Researcher: The target is an ASCH domain-containing protein from Alphaproteobacteria: MLPEKALSVRQPWAWAIMFAGKDIENRSWQAVNHGLSVCGEIVLHAAKGMTQQEYEDAADFMASIGVTCPPPYDLWRGAVIGTVEVVDVVRESASPWFFGPRGLVLRNPKPVAPVAVNGALGYFDWQSRRTDQFPEPARWMLPRGRPQPEAPRTHDLFTATERERPT

The starting nanobody, numbered sequentially along its chain: QVQLVEYGGGSVQAGGYLRLSCVASGSNFGLYAMGWYRQAPGKERELVASISFNGIPNYADSVKGRFTISRDNAKNTVYLQMNSLKPEDTAVYYCAANSLASRYTDYWGQGTQVTVSS

In silico complex, binder last:
């Protein structure tokens, strides 16, 4: 059973939390003062929005620390993608993932089959925000000179029940 | 990145059995859903069986009750036990994988031939 509360994180940082060892989620001091505190286990939601500049800056940073960021079309967006524990809030950290001014300290990421969900600010109740479709890639996200990717090619590898019903 | 290599193909008479295996190289095998597809000459590639990262199997109607898919995450291996083989099971069998991390990118093996004689 997945946690009731979710936190939305923009890609590719959400991917890095689940798959690349990103152990800090950076937030403003205002966000922390208004409720982004220690919360225990939460659902990680990959936000729908990702600009080309955000992707390129994040991918460049990740390359500088030896992490290969996936291509932008291949990142799940508008979706729950896993669980993680928020165990501390810090003002400084030795983690290469800390940029500040505040950091939510994350542990124990556990990926799940993606579930389409509309995000919200702060910690939010995600189950009432489920949707039927994942966002399509924007044109800038697609490989150069290629048509938009077709529907998932191995759709049968995940049963529809598993992809759309967290366990 | 993952690379997939199939083993265990061959020729067998109808009513016989074969066991296919697919060995994955790379990390994070437990994050992959795995499947077996097959393609007979002149036909489209079709899903035969799949197994989720949690070990939940699914089967095409044409093989249900005769084939069993399983996985061993410690060995980075997925298996297809094929019993009561029929001539219509003759095809190239492909291993396929999809990671939880990737919306669109698939990985495929080179294929292994299965031939079932009357």
């Amino acid at each position: 059973m997945l946690p009731e509360k979710a936190l939305s994180v923009r890609q590719p940082w959400a991917w890095a939390i689940m798959f690349a060892g990103k152990d800090i989620e950076n937030r403003s001091w205002q966000a922390v003062n208004h409720g982004l505190s220690v919360c225990g286990e939460i659902v990680l939601h990959a936000a729908k929005g990702m600009t080309q500049q955000e992707y390129e800056d994040a991918a460049d940073f990740m390359a500088s620390i030896g992490v290969t960021c996936p291509p932008p079309y291949d990142l799940w967006r508008g979706a729950v993608i896993g669980t993680v524990e928020v165990v501390d809030v810090v003002r400084e950290s030795a983690s290469p993932w800390f940029f500040g001014p505040r950091g939510l300290v994350l542990r124990n990421p556990k990926p799940v089959a993606p579930v389409a969900v509309n995000g919200a600010l702060g910690y939010f109740d995600w189950q009432s925000r489920r949707t039927d479709q994942f966002p399509e890639p924007a044109r800038w996200m697609l490989p150069r000179g290629r048509p938009q990717p077709e529907a998932p090619r191995t759709h049968d590898l995940f049963t529809a029940t598993e992809r759309e019903r967290p366990t | 990145q993952v690379q997939l290599v199939e083993y265990g193909g061959g020729s067998v008479q109808a009513g016989g059995y074969l066991r296919l295996s697919c060995v994955a190289s790379g990390s994070n095998f437990g994050l992959y859903a795995m499947g077996w597809y097959r393609q007979a000459p002149g036909k489209e590639r079709e899903l035969v069986a799949s197994i989720s990262f949690n070990g939940i199997p699914n089967y095409a109607d044409s093989v249900k009750g005769r084939f069993t898919i399983s996985r061993d995450n410690a060995k980075n291996t997925v298996y297809l036990q094929m019993n009561s083989l029929k001539p219509e099971d003759t095809a190239v069998y492909y291993c396929a994988a999809n990671s939880l991390a990737s919306r669109y990118t698939d990985y495929w093996g080179q294929g292994t031939q299965v031939t079932v004689s009357s």

Modeller: All structures and binding outcomes here are computed, not measured.

Researcher: With Y104I and T105H in the binder's CDR3, does predicted binding match, exceed or fall short of the starting design's?

Modeller: It falls far short, with no reliable pose. Tyr104 originally rests against target Tyr73, Pro137 and Pro149, while Thr105 hydrogen-bonds to target Asp74. Losing either the ring or the hydroxyl could be responsible.

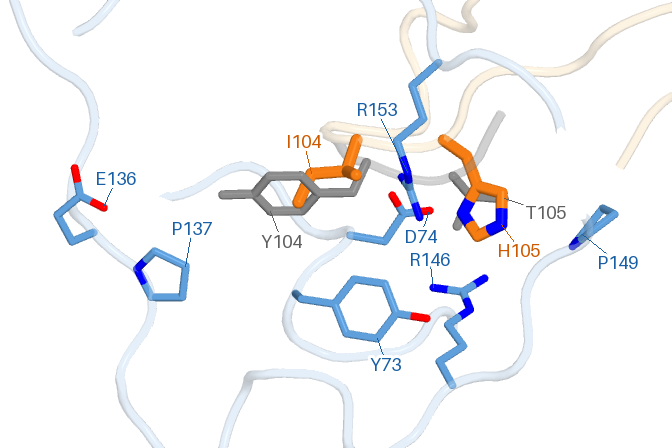
Y104I and T105H near target Tyr73, Asp74 and Pro137, with old side chains gray, new ones orange and target residues blue. Dashes in these pictures mark polar contacts in a single prediction; the text goes by what most predictions agree on, which may be fewer bonds.

Researcher: Is modelled binding preserved, improved or reduced by S52Y in CDR2 with R103I, Y104E and Y107W in CDR3?

Modeller: Greatly reduced, and the placement is uncertain. Arg103 normally lies against target Asp74 and Trp76 and hydrogen-bonds to Pro135's backbone, a bond isoleucine's side chain cannot make. Tyr104's ring also goes, as does Ser52's bond to target Glu162. Tyr107 has no stable contact to lose.

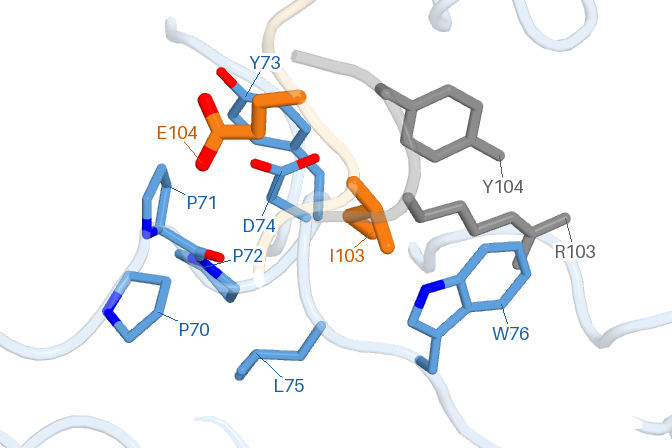
R103I and Y104E overlaid on the earlier pose, near target Tyr73, Asp74 and Trp76.

Researcher: Is the design with I56N, A101I, R103L and D106I predicted to bind worse?

Modeller: Yes, much worse, without a dependable pose. It gives up Arg103 and Asp106's hydrogen bond to target Thr154, and enlarges Ala101, which sits against target Phe19. Ile56 only grazes the target, so I suspect the CDR3 mutations.

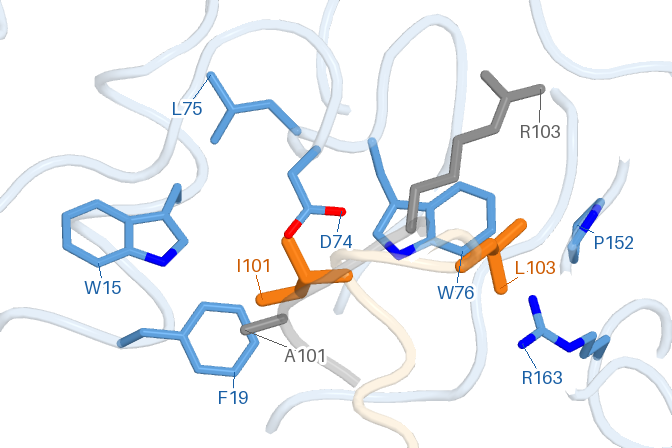
R103L and A101I overlaid on the earlier pose, near target Phe19, Asp74 and Trp76.

Researcher: On the predictions, is L100S with D106T worth pursuing?

Modeller: No, it binds far worse, and no convincing complex emerges. Leu100 occupies a hydrophobic patch formed by target Phe19, Pro111, Val112, Ala113 and Phe158. Small, polar serine probably covers it poorly, though Asp106 changes too.

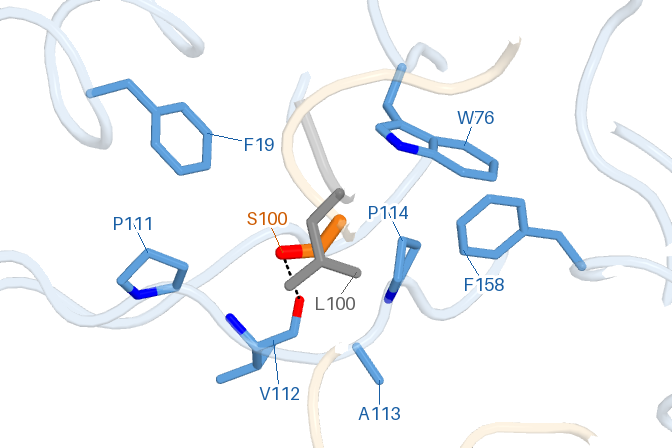
L100S beside target Phe19, Pro111, Val112 and Phe158.

Researcher: Before I order S50A with L100V, is the pair expected to hurt binding?

Modeller: No, it is expected to help, and becomes the working design. Val100 touches less of the patch but keeps target Phe19 and Phe158 and the backbone bond to Trp76. In CDR2, Ala50 only brushes target Leu157, where serine packed. Binder Phe53 gains contact with target Val112, and binder Asn58 hydrogen-bonds to target Ala160's backbone. The smaller side chains may let CDR2 settle closer, but neither earns the credit alone.

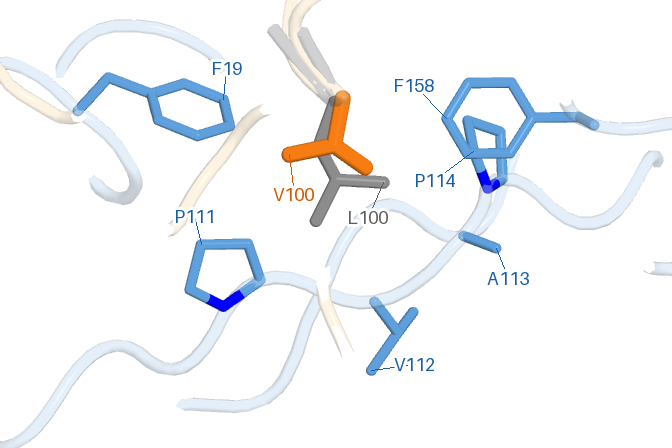
L100V beside target Phe19, Val112 and Phe158.

Researcher: Do S99N and R103L retain, exceed or fall short of the working design's predicted binding?

Modeller: They fall far short. Leu103 keeps the backbone bonds to target Asp74 and still meets Trp76, but loses Phe134 and the bond to Pro135. Binder Tyr104 also leaves target Pro137. Since Ser99 hardly touches the target, arginine's reach and polar tip look like the larger loss.

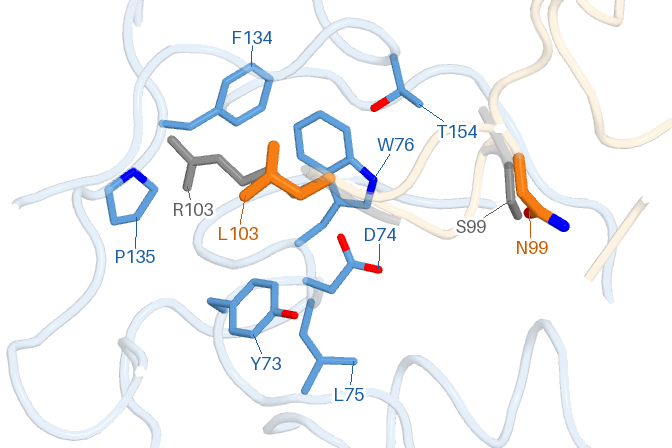
R103L and S99N near target Asp74, Trp76, Phe134 and Pro135.

Researcher: What happens to modelled binding with L31P, F53W, S102P and R103K?

Modeller: It drops sharply, leaving no trustworthy pose. Leu31 in CDR1 normally contacts target Phe19 and Pro111, and Phe53 covers target Pro111 through Ala113. Proline removes Ser102's ability to donate a hydrogen bond to target Asp74, while lysine keeps Arg103's charge without its flat guanidinium group. Any of these could matter.

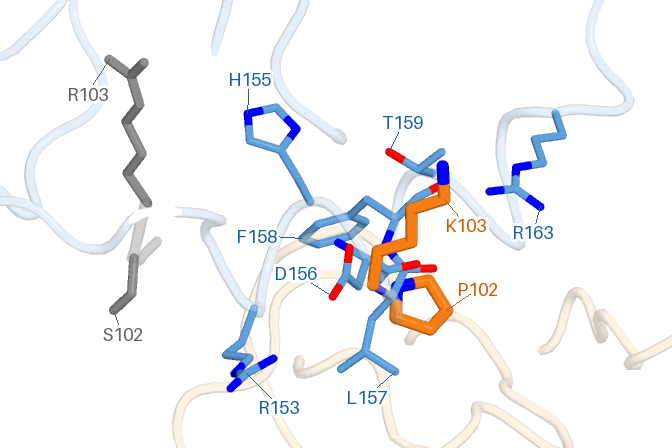
R103K and S102P overlaid on the earlier pose, with target Arg153, Asp156 and Phe158.

Researcher: Is A101T with T105L computed to bind worse than the working design?

Modeller: Yes, far worse. Thr101 still meets target Phe19. Leu105 packs against target Pro71, Tyr73 and Asp74 and keeps its backbone bond, but loses the hydroxyl's bond to Asp74. Binder Asn58 also parts from target Ala160. The added packing seems a poor exchange for those polar contacts.

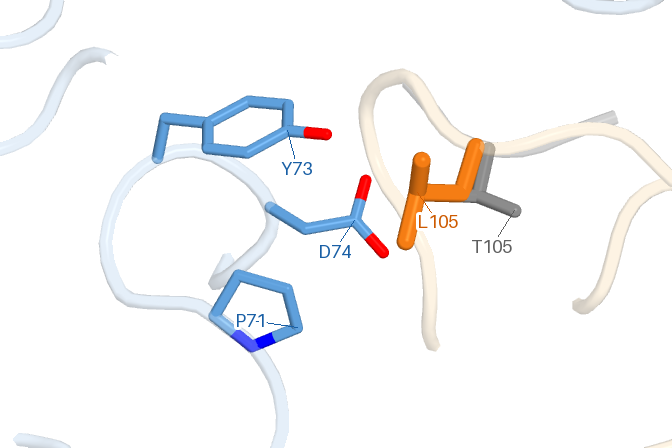
T105L beside target Pro71, Tyr73 and Asp74.

Researcher: Do the predictions make A50M, N98A, R103A and T105I worth pursuing?

Modeller: No, binding is far weaker and the pose unresolved. Three polar side chains disappear: Asn98, bonded to target Thr154; Arg103, bonded to target Pro135; and Thr105, bonded to target Asp74. Methionine also adds bulk near target Leu157. Their effects cannot be separated.

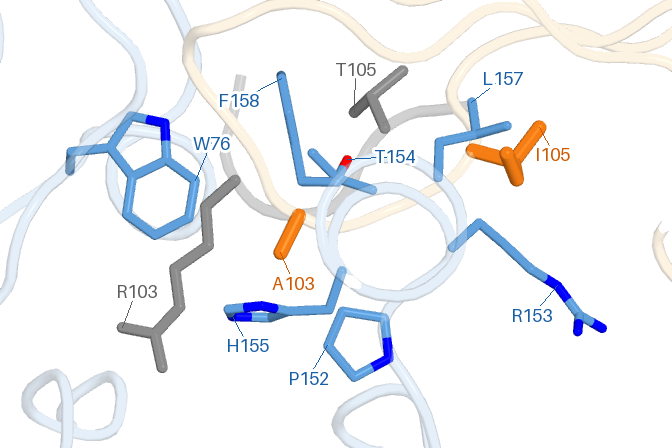
R103A and T105I overlaid on the earlier pose, with target Trp76, Thr154 and Phe158.

Researcher: Would S52W with V100I hurt predicted binding?

Modeller: Yes, binding suffers. Trp52 trades serine's contact with target Thr161 for Leu157 and Phe158. Ile100 picks up target Pro111 and Val112 but loses Phe19, and binder Asn58 loses target Ala160. Leucine and valine both reach Phe19, so that contact may count for more than added bulk, although tryptophan could equally be the problem.

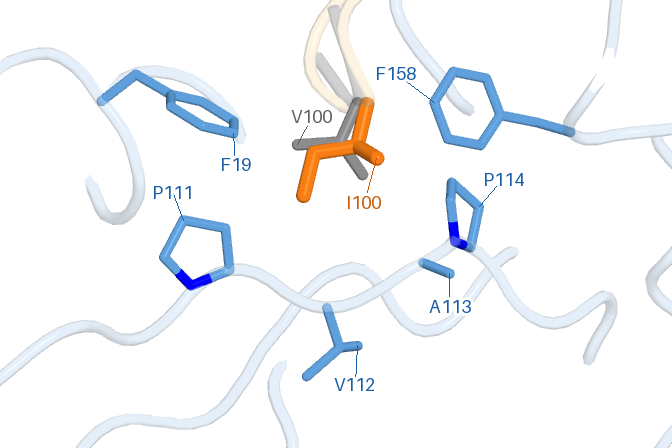
V100I beside target Phe19, Pro111, Val112 and Phe158.

Researcher: How does G35A, A101W, S102K and Y104N compare with the working design?

Modeller: Its predicted binding falls far short, and it finds no clear pose. Gly35 only skims target Leu157. Tryptophan may crowd target Phe19, lysine replaces the short hydroxyl bonded to target Asp74, and asparagine lacks the ring that lies against target Tyr73 and Pro137.

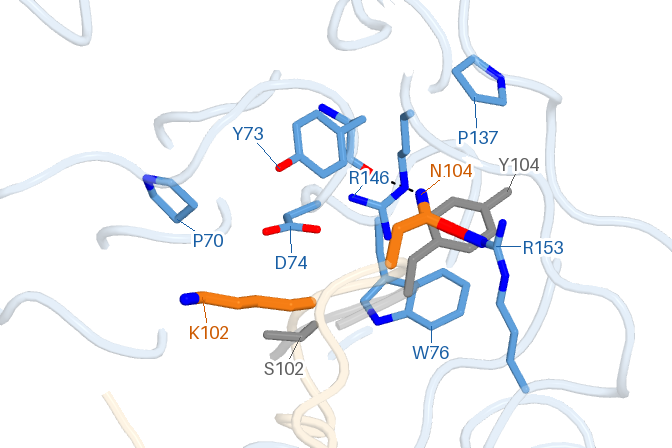
Y104N and S102K near target Tyr73, Asp74 and Pro137.

Researcher: Is modelled binding preserved, improved or reduced by S52E and F53Y?

Modeller: Greatly reduced. Phe53 packs on target Pro111, Val112 and Ala113, whereas tyrosine merely grazes Ala113. Glu52 loses target Thr161 and only brushes Phe158, and binder Asn58's bond to target Ala160 goes. Added polarity may be unwelcome beside these hydrophobic residues.

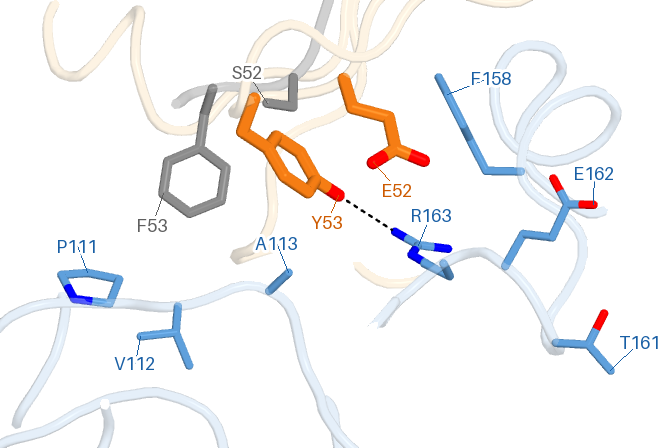
F53Y and S52E near target Val112, Ala113, Phe158 and Thr161.

Researcher: Is G30S with N98R predicted to bind worse?

Modeller: No, better, so both join the working design. Arg98 gives up asparagine's contacts with target Thr154 but forms a salt bridge with Asp156 while staying against Phe158. Position 30 in CDR1 has no steady contact before or after, so the charge pairing is the likelier explanation, though it is not isolated.

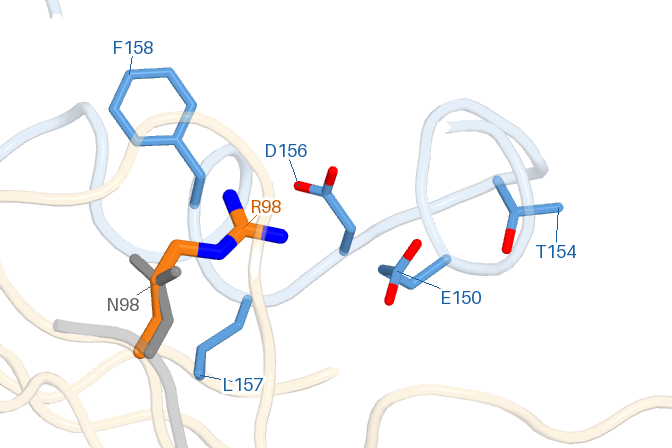
N98R near target Thr154, Asp156 and Phe158.

Researcher: Is L31Y with R103S worth pursuing, going by the predictions?

Modeller: No, it binds much worse and has no credible pose. Tyrosine enlarges the side chain against target Phe19, and serine is probably too short to reproduce Arg103's contacts with target Trp76 and Pro135.

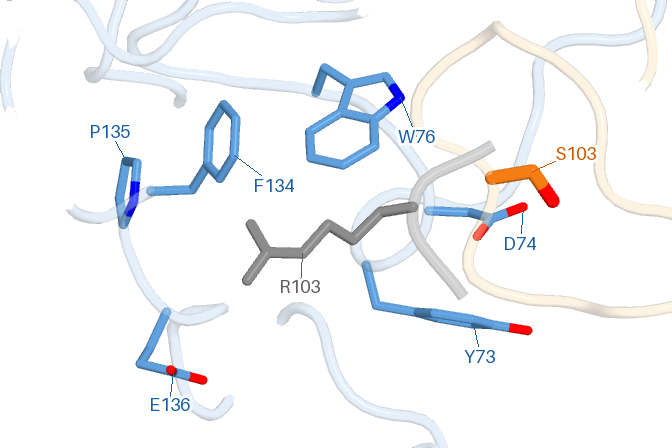
R103S overlaid on the earlier pose, near target Asp74, Trp76 and Pro135.

Researcher: Before I order A33S, A50S, N54E and D106V, should I expect binding to suffer?

Modeller: No, predicted binding improves, and this becomes the working design. Ser33 in CDR1 now packs on target Phe158. The restored Ser50 loses alanine's contact with target Leu157, but the binder's framework Tyr37 gains one, and Val106 lightly touches it too. Binder Phe53 gains target Pro111, while position 54 stays out of steady contact. Better seating around Leu157 and Phe158 is plausible, but the contacts don't single out a mutation.

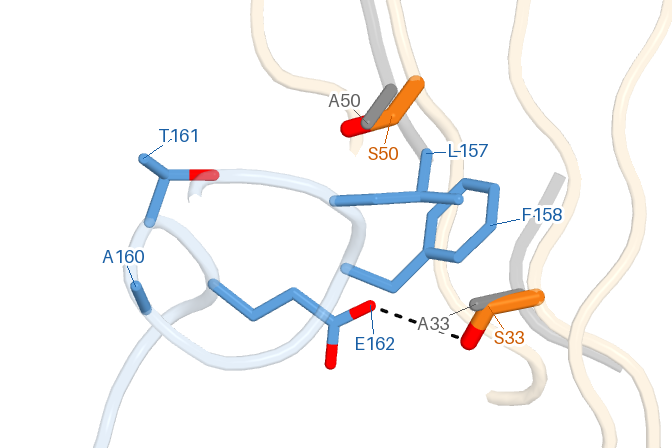
A33S and A50S near target Leu157 and Phe158.

Researcher: Does S33D, I56V, R103G and Y104F match, exceed or fall short of that design's computed binding?

Modeller: It falls far short, and the pose shifts. Gly103 keeps the backbone bonds to target Asp74 but loses all of arginine's packing, its bond to Pro135 and the salt bridge it now has with Glu136. Phe104 keeps target Tyr73 and Pro137, swapping Pro149 for Ala151. Asp33 still meets target Phe158, binder Leu47 gains it, and position 56 loses only a glancing contact. Backbone bonds alone appear insufficient at 103.

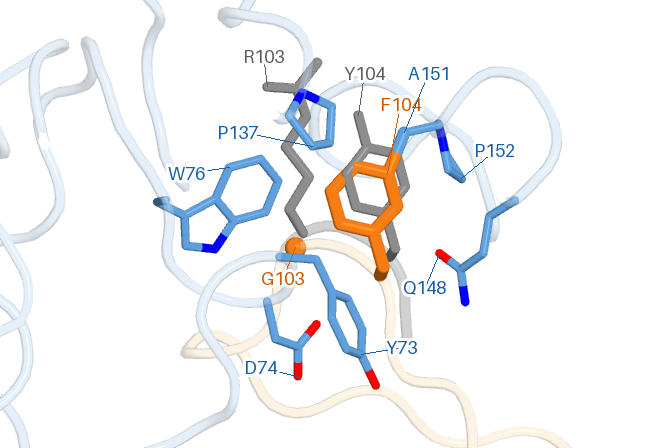
Y104F and R103G near target Tyr73, Asp74, Trp76 and Pro137.

Researcher: Which design is best overall?

Modeller: The one carrying G30S, A33S, N54E, N98R, L100V and D106V, with position 50 back at serine. It has a confidently modelled interface and is predicted to bind far better than the start.

Its sequence: QVQLVEYGGGSVQAGGYLRLSCVASGSNFSLYSMGWYRQAPGKERELVASISFEGIPNYADSVKGRFTISRDNAKNTVYLQMNSLKPEDTAVYYCAARSVASRYTVYWGQGTQVTVSS

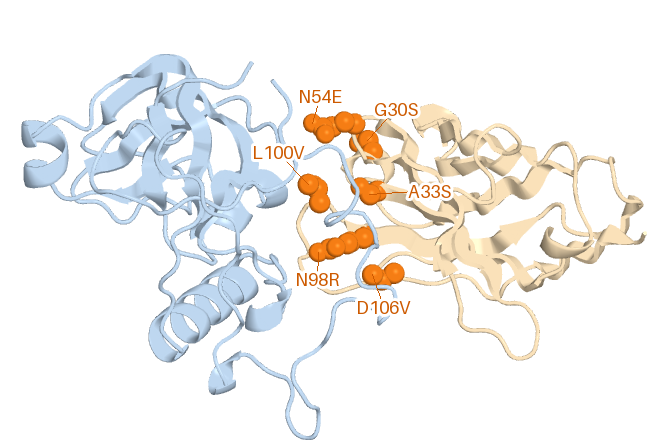
The whole final complex, with the target pale blue, the binder pale orange and side chains that differ from the start as orange spheres.

Researcher: What does this target want from a binder?

Modeller: The predictions favor a CDR3 that surrounds target Asp74 with hydrogen bonds, from the hydroxyls of Ser102 and Thr105 and the backbone of residues 103 to 105. They favor long, positive Arg103, reaching target Trp76, Phe134, Pro135 and Glu136, and aromatic Tyr104 against target Tyr73, Pro137 and Pro149.

They also favor modest hydrophobic side chains on target Phe19, from binder Leu31, Val100 and Ala101, with Phe53 covering target Pro111 through Ala113. Binder Ser33 and Arg98 pack on target Phe158, though Arg98's salt bridge is not evident in the final model. Framework Tyr37 and Leu47 meet target Leu157 and Asp156, respectively.

The predictions disfavor replacing any of binder residues 102 to 105, enlarging Ser52 or Ala101, or making position 100 polar. Those mutations all come with others, so each warning remains an inference, strongest for Arg103, where every replacement, even lysine, belongs to a design predicted to bind far worse.